# Side-chain substitutions in a minibinder against a DUF1255 family protein

A surface built mostly from β-strands poses a mixed chemical problem: a binder must cover nonpolar side chains while accommodating the polar groups and backbone among them. The target here, a DUF1255 family protein from Bacteroidota, presents such a site to the first two helices of a 69-residue minibinder. All structures and outcomes below are computational predictions, untested by experiment.

Target sequence: MFKLRRYHGDRVQSLTYEQNGEAASVGIMSPGEYEFGAMEKETTTVCSGEIAVKVGNETEWKTYKKGETFVVPSHTNFKMKVTGMSTYFCKYGE

Starting binder: MFSEEERREAGEVLAAQLKVIGDDEDALRIFVRGLFGVDESDEDAMQQEIARLKEFVREYSEAFRELFQ

Modelled complex:
Amino acid sequence: MFKLRRYHGDRVQSLTYEQNGEAASVGIMSPGEYEFGAMEKETTTVCSGEIAVKVGNETEWKTYKKGETFVVPSHTNFKMKVTGMSTYFCKYGE
Amino acid sequence: MFSEEERREAGEVLAAQLKVIGDDEDALRIFVRGLFGVDESDEDAMQQEIARLKEFVREYSEAFRELFQ
Repeated sequence: MFKLRRYHGDRVQSLTYEQNGEAASVGIMSPGEYEFGAMEKETTTVCSGEIAVKVGNETEWKTYKKGETFVVPSHTNFKMKVTGMSTYFCKYGE
Repeated sequence: MFSEEERREAGEVLAAQLKVIGDDEDALRIFVRGLFGVDESDEDAMQQEIARLKEFVREYSEAFRELFQ
């Protein structure tokens, strides 16, 4: 059901699972700046905290708060920056 | 397919997430919706899944048990 994934020396941890045949994850981020690559489209909603994001070649950080959602297209790198502990859930694919 | 160690690892990560959420019930509902796919309009299901999540974490997380002692 769940698969634990750890990134950046445990500062980002997520549990990946399947919901209704679709891949999803819930995660926690400690303060820091992180880079990720999306193979499939990622749709991420902030649960608590705030997450700043730059998708692909964007040059400005966009900040998302509790209940807000951002999308990273498939095959796209993105950066995330948080200044406090933040949590999120993410759905993969369409 | 879940080993006892996998359950404990999941429990600790979920406990950390619940600690960050704290007493923000709106954040908790968003989290549970994401985790279990519960329809937010179904209040009974939402409360049931919140209770099940807390019970799982209480059983499989040392950190969670310390928070409530």

Each step modifies the best binder so far, called the reference, and is compared with it.

## V to T at position 20, D to E at position 44

Tighter binding is computed for V to T at position 20 with D to E at position 44. In helix 1, T20 keeps valine's contacts with target M85 and T87 but leaves I28, while position 44, in helix 3, makes no lasting contact. Threonine's hydroxyl may suit this partly polar patch, although neither substitution is tested alone. Both enter the reference.

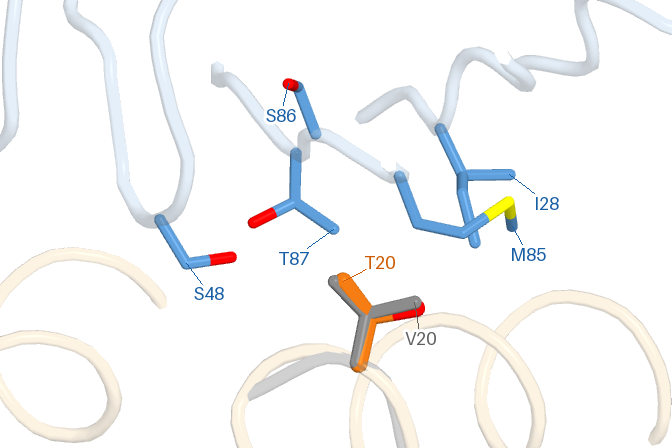
V to T at position 20, with the old side chain gray, the new one orange, and target I28, S48, M85, S86 and T87 blue. Only one of the repeated predictions is pictured each time, with dashes for its possible hydrogen bonds; some don't hold up in repeat predictions, and the text doesn't count them.

## Q to M at position 17

When Q to M at position 17 is applied, binding should strengthen. Both side chains reach from helix 1 to target V26, G27, I28 and T87, but methionine gives up hydrogen bonds to the V26 and G27 backbone. Those bonds may not repay the cost of stripping water from glutamine's amide. M17 is carried forward.

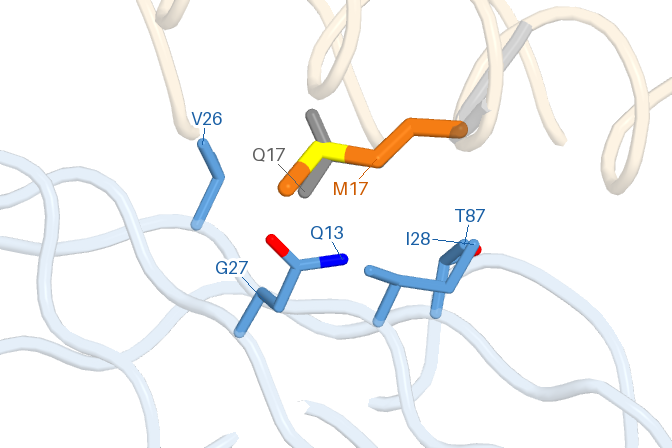
Q to M at position 17, beside target Q13, V26, G27, I28 and T87.

## G to A at position 11

If G to A at position 11 is introduced, the predicted verdict is essentially no change. Neither residue engages the target from this helix 1 position, and the reference keeps glycine.

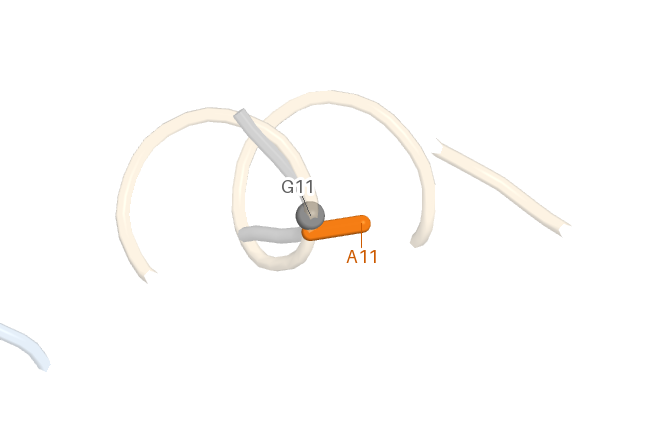
G to A at position 11, with no target residue close enough to draw.

## A to M at position 10, F to L at position 31

Per the model, A to M at position 10 with F to L at position 31 probably lowers affinity. In helix 1, M10 retains target F2 but loses L15; in helix 2, L31 retains target V26 but loses C47. Leucine may be too small to span the latter pair, though the two effects are not separated. The reference stands.

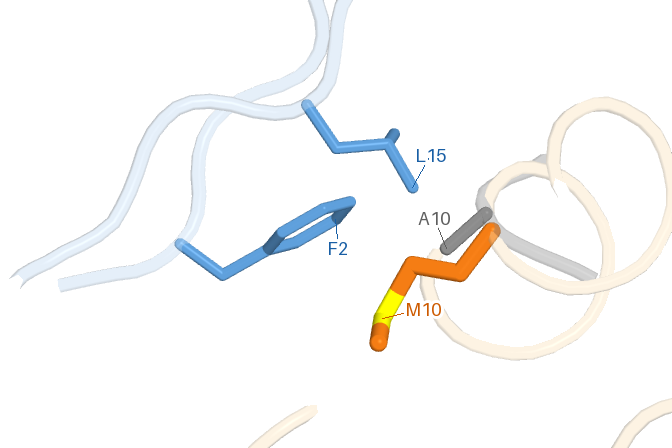
A to M at position 10, beside target F2 and L15.

## G to A at position 11, K to R at position 54

Largely unaltered binding is computed for G to A at position 11 with K to R at position 54. The second substitution conserves a positive charge in helix 3, and neither position has a steady target partner before or after. Neither is retained.

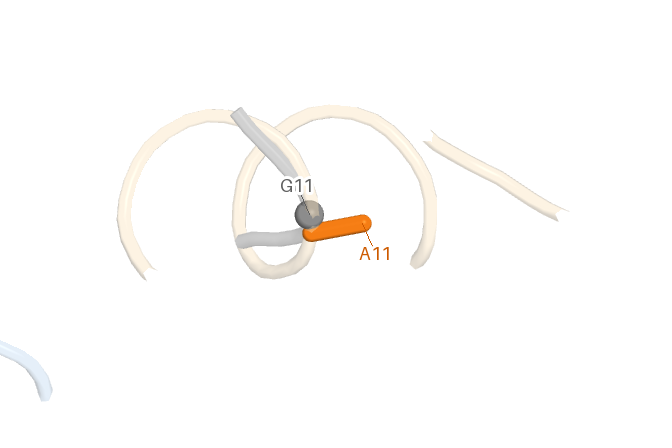
G to A at position 11, with no target residue nearby.

## A to M at position 10, F to T at position 36

With A to M at position 10 and F to T at position 36 applied, binding is expected to strengthen. M10 this time keeps both of alanine's partners, target F2 and L15, while residue 36 only grazes target Q19 in either form. Binder L35 gains a backbone hydrogen bond to Q19, although binder E9, V13 and I30 each lose a contact. Methionine may cover the nonpolar patch more fully, but the credit cannot be divided. Both substitutions join the reference.

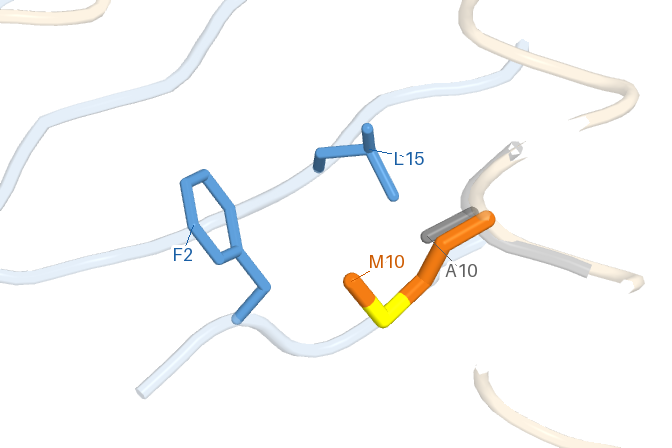
A to M at position 10, shown with target F2 and L15.

## V to W at position 13

Introducing V to W at position 13 brings a predicted verdict of severe impairment. Valine in helix 1 meets target L4 and Q13; tryptophan adds S14, L15 and V26 through I28. Elsewhere, binder G34 loses its hydrogen bond to target Y17, and binder T20 and L35 part from target S86 and F2, respectively. The bulky indole plausibly unseats the rest of the interface. V13 stays.

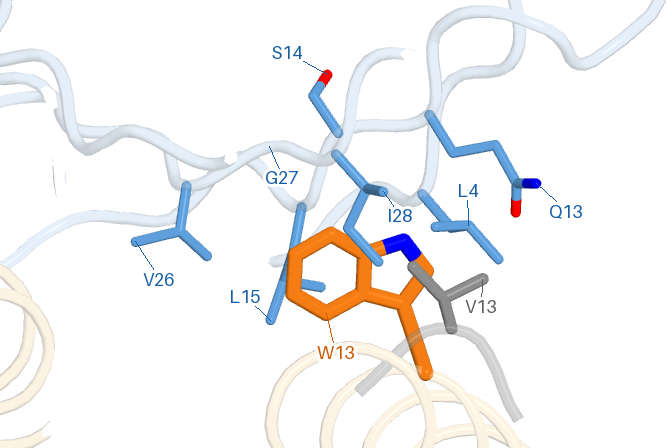
V to W at position 13, among target L4, Q13, S14, L15 and V26 through I28.

## G to N at position 34, L to I at position 35

According to the model, G to N at position 34 with L to I at position 35 probably reduces affinity. In helix 2, the backbone hydrogen bond to target Y17 passes from residue 34 to 35, and N34 gains target F89. Isoleucine keeps target V26 but loses leucine's packing against F2 and Y17, perhaps because it branches closer to the backbone. Replacing glycine may also strain the chain. The pair is discarded.

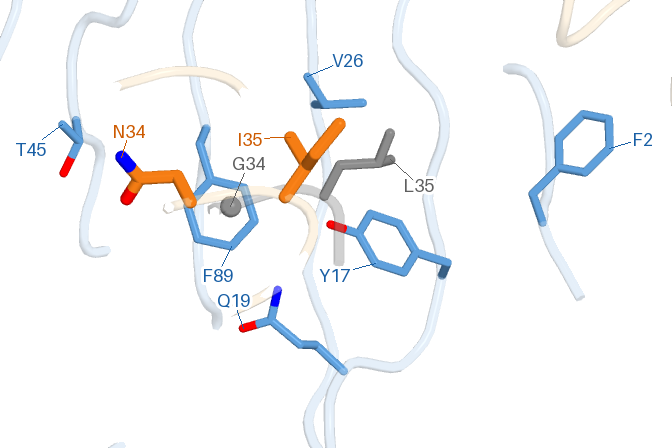
G to N at position 34 and L to I at position 35, near target F2, Y17, Q19, V26, T45 and F89.

## Y to S at position 60

The computed result for Y to S at position 60 is much the same binding. Neither the ring nor the small hydroxyl side chain holds a target contact from helix 3. The reference is unchanged.

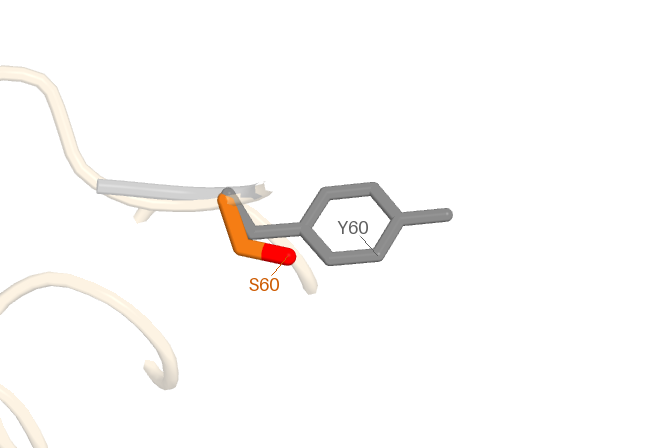
Y to S at position 60, with no target residue in range.

## L to F at position 35, T to F at position 36

When L to F at position 35 and T to F at position 36 are applied, predicted binding weakens greatly. F35 still lies against target F2, Y17 and V26 but loses the backbone hydrogen bond to Q19, which residue 36 continues merely to brush. The ring at 35 may displace the backbone, and restoring F36 may undo part of the earlier gain. Neither is kept.

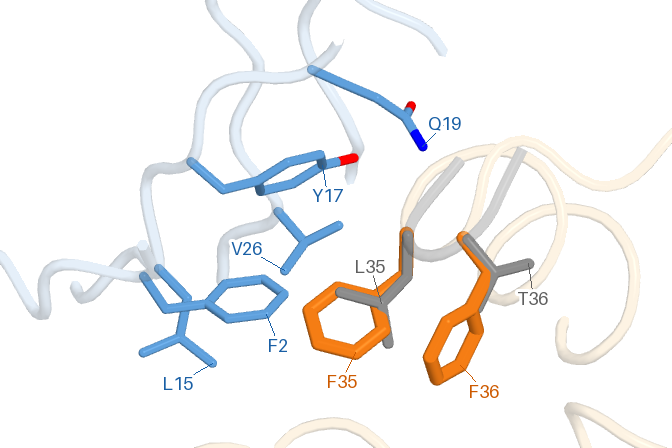
L to F at position 35 and T to F at position 36, near target F2, L15, Y17, Q19 and V26.

## E to D at position 9, F to Y at position 31

If E to D at position 9 and F to Y at position 31 are introduced, a large impairment is expected. In helix 1, D9 settles against target L4, where glutamate only skims L4 and R6. Y31 keeps phenylalanine's partners, target V26 and C47. These contacts do not explain the loss, though burying tyrosine's hydroxyl could be costly. The reference stands.

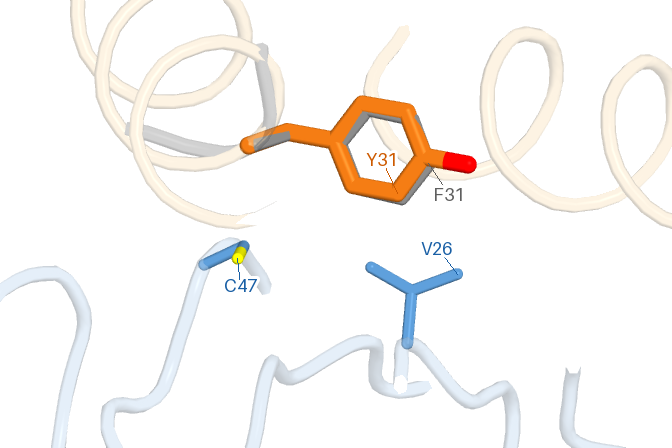
F to Y at position 31, beside target V26 and C47.

## F to L at position 2, E to D at position 40

Per the model, F to L at position 2 with E to D at position 40, both in loops, probably leaves affinity about the same. L2 gives up contact with target M1 and F2, and residue 40 has no steady contact either way. Binder L35 also loses its hydrogen bond to target Q19, suggesting that none of these interactions is essential. The pair is not adopted.

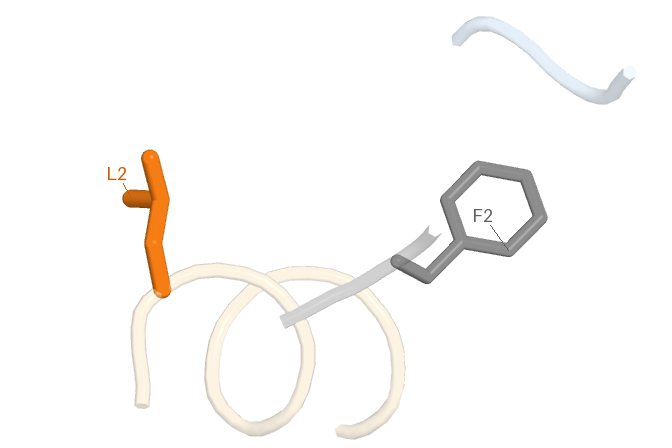
F to L at position 2, with the old binder laid onto the new pose and no target residue close enough to draw.

## E to R at position 55

Essentially unaltered binding is computed for E to R at position 55. The charge reversal falls in helix 3, where neither side chain engages the target. The reference keeps E55.

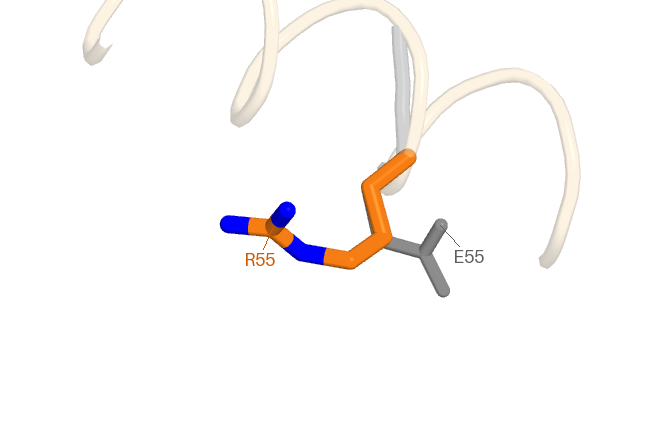
E to R at position 55, with no target residue nearby.

## F to L at position 31, A to L at position 45

When F to L at position 31 and A to L at position 45 are applied, modelled binding weakens. L31 again holds target V26 but loses C47, while position 45 in helix 3 remains out of steady contact. The recurrence points to L31 as the likely cause. Both substitutions are dropped.

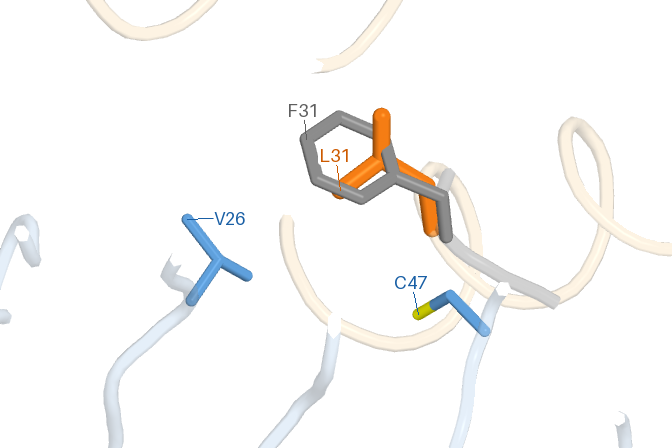
F to L at position 31, beside target V26 and C47.

## V to Y at position 13

If V to Y at position 13 is introduced, the predicted verdict is severe impairment. Tyrosine keeps target L4 and Q13, adds S14, L15 and I28, and hydrogen-bonds to the target backbone at Q13, V26 and I28. As with tryptophan, however, binder L35 loses target F2, suggesting that a large ring fits only at the expense of packing elsewhere. Valine remains.

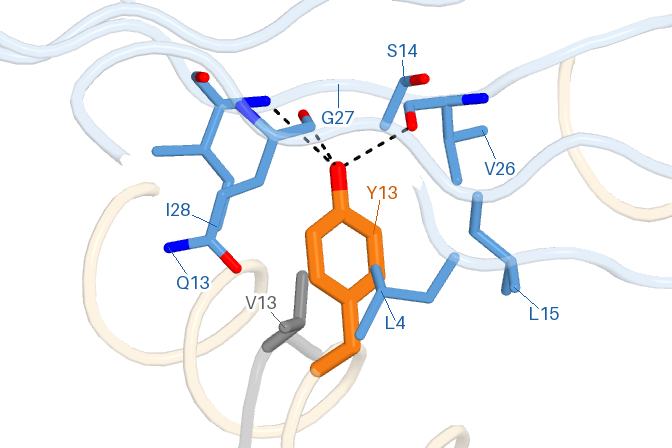
V to Y at position 13, among target L4, Q13, S14, L15 and V26 through I28.

## A to S at position 27, F to W at position 31

The model indicates that A to S at position 27 with F to W at position 31 probably lowers affinity. In helix 2, S27 stays against target S48 and adds a hydrogen bond to the C47 backbone. W31 keeps target C47 but loses V26, so it too may fit this pair poorly, though its effect is not isolated. Neither is retained.

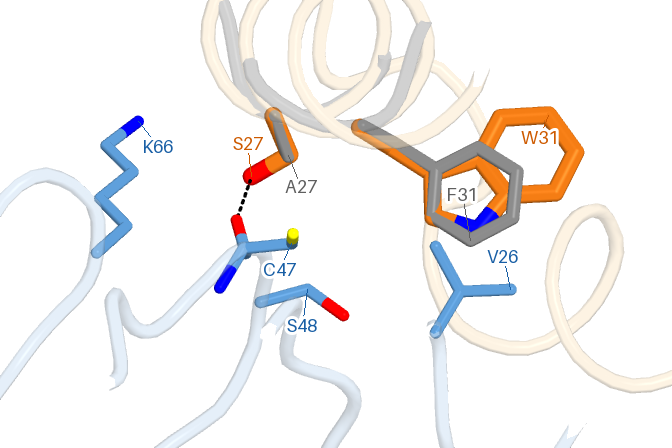
A to S at position 27 and F to W at position 31, near target V26, C47, S48 and K66.

## The resulting design and the target's preferences

The best design carries M10, M17, T20, T36 and E44. It is predicted to bind far better than the starting binder, with a confidently modelled interface.

Final binder: MFSEEERREMGEVLAAMLKTIGDDEDALRIFVRGLTGVDESDEEAMQQEIARLKEFVREYSEAFRELFQ

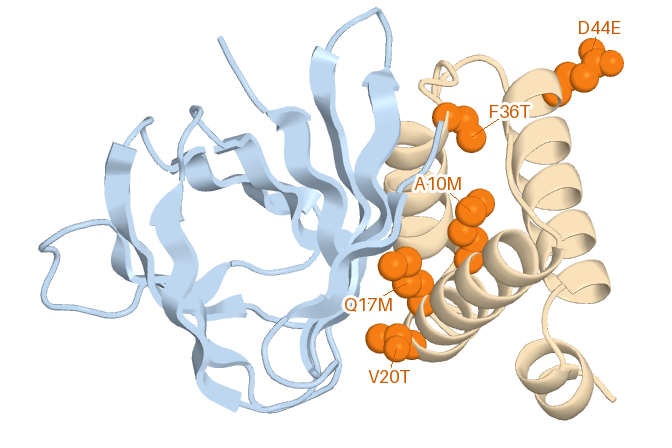
The final complex, with the target pale blue, the binder pale orange, and side chains that differ from the start as orange spheres.

On helix 1, the predictions favor flexible, nonpolar methionine over glutamine at position 17, against target V26 through I28 and T87; this is the only gain traced to a single substitution. They favor compact valine at 13, where large aromatics fare far worse despite added contacts. M10, over target F2 and L15, and T20, against target M85 through T87, are supported only together with T36 and E44, respectively.

On helix 2, they favor phenylalanine at 31, spanning target V26 and C47, and G34 with L35, whose backbone bonds to the target around Y17 and Q19. Leucine, tyrosine or tryptophan at 31, asparagine at 34, and isoleucine or phenylalanine at 35 appear best avoided, although each is tried only alongside another substitution. Binder L14, A27 and I30 supply further packing, and D24 forms a salt bridge with target K66, but their individual worth is untested. Substitutions confined to positions away from the target make little predicted difference.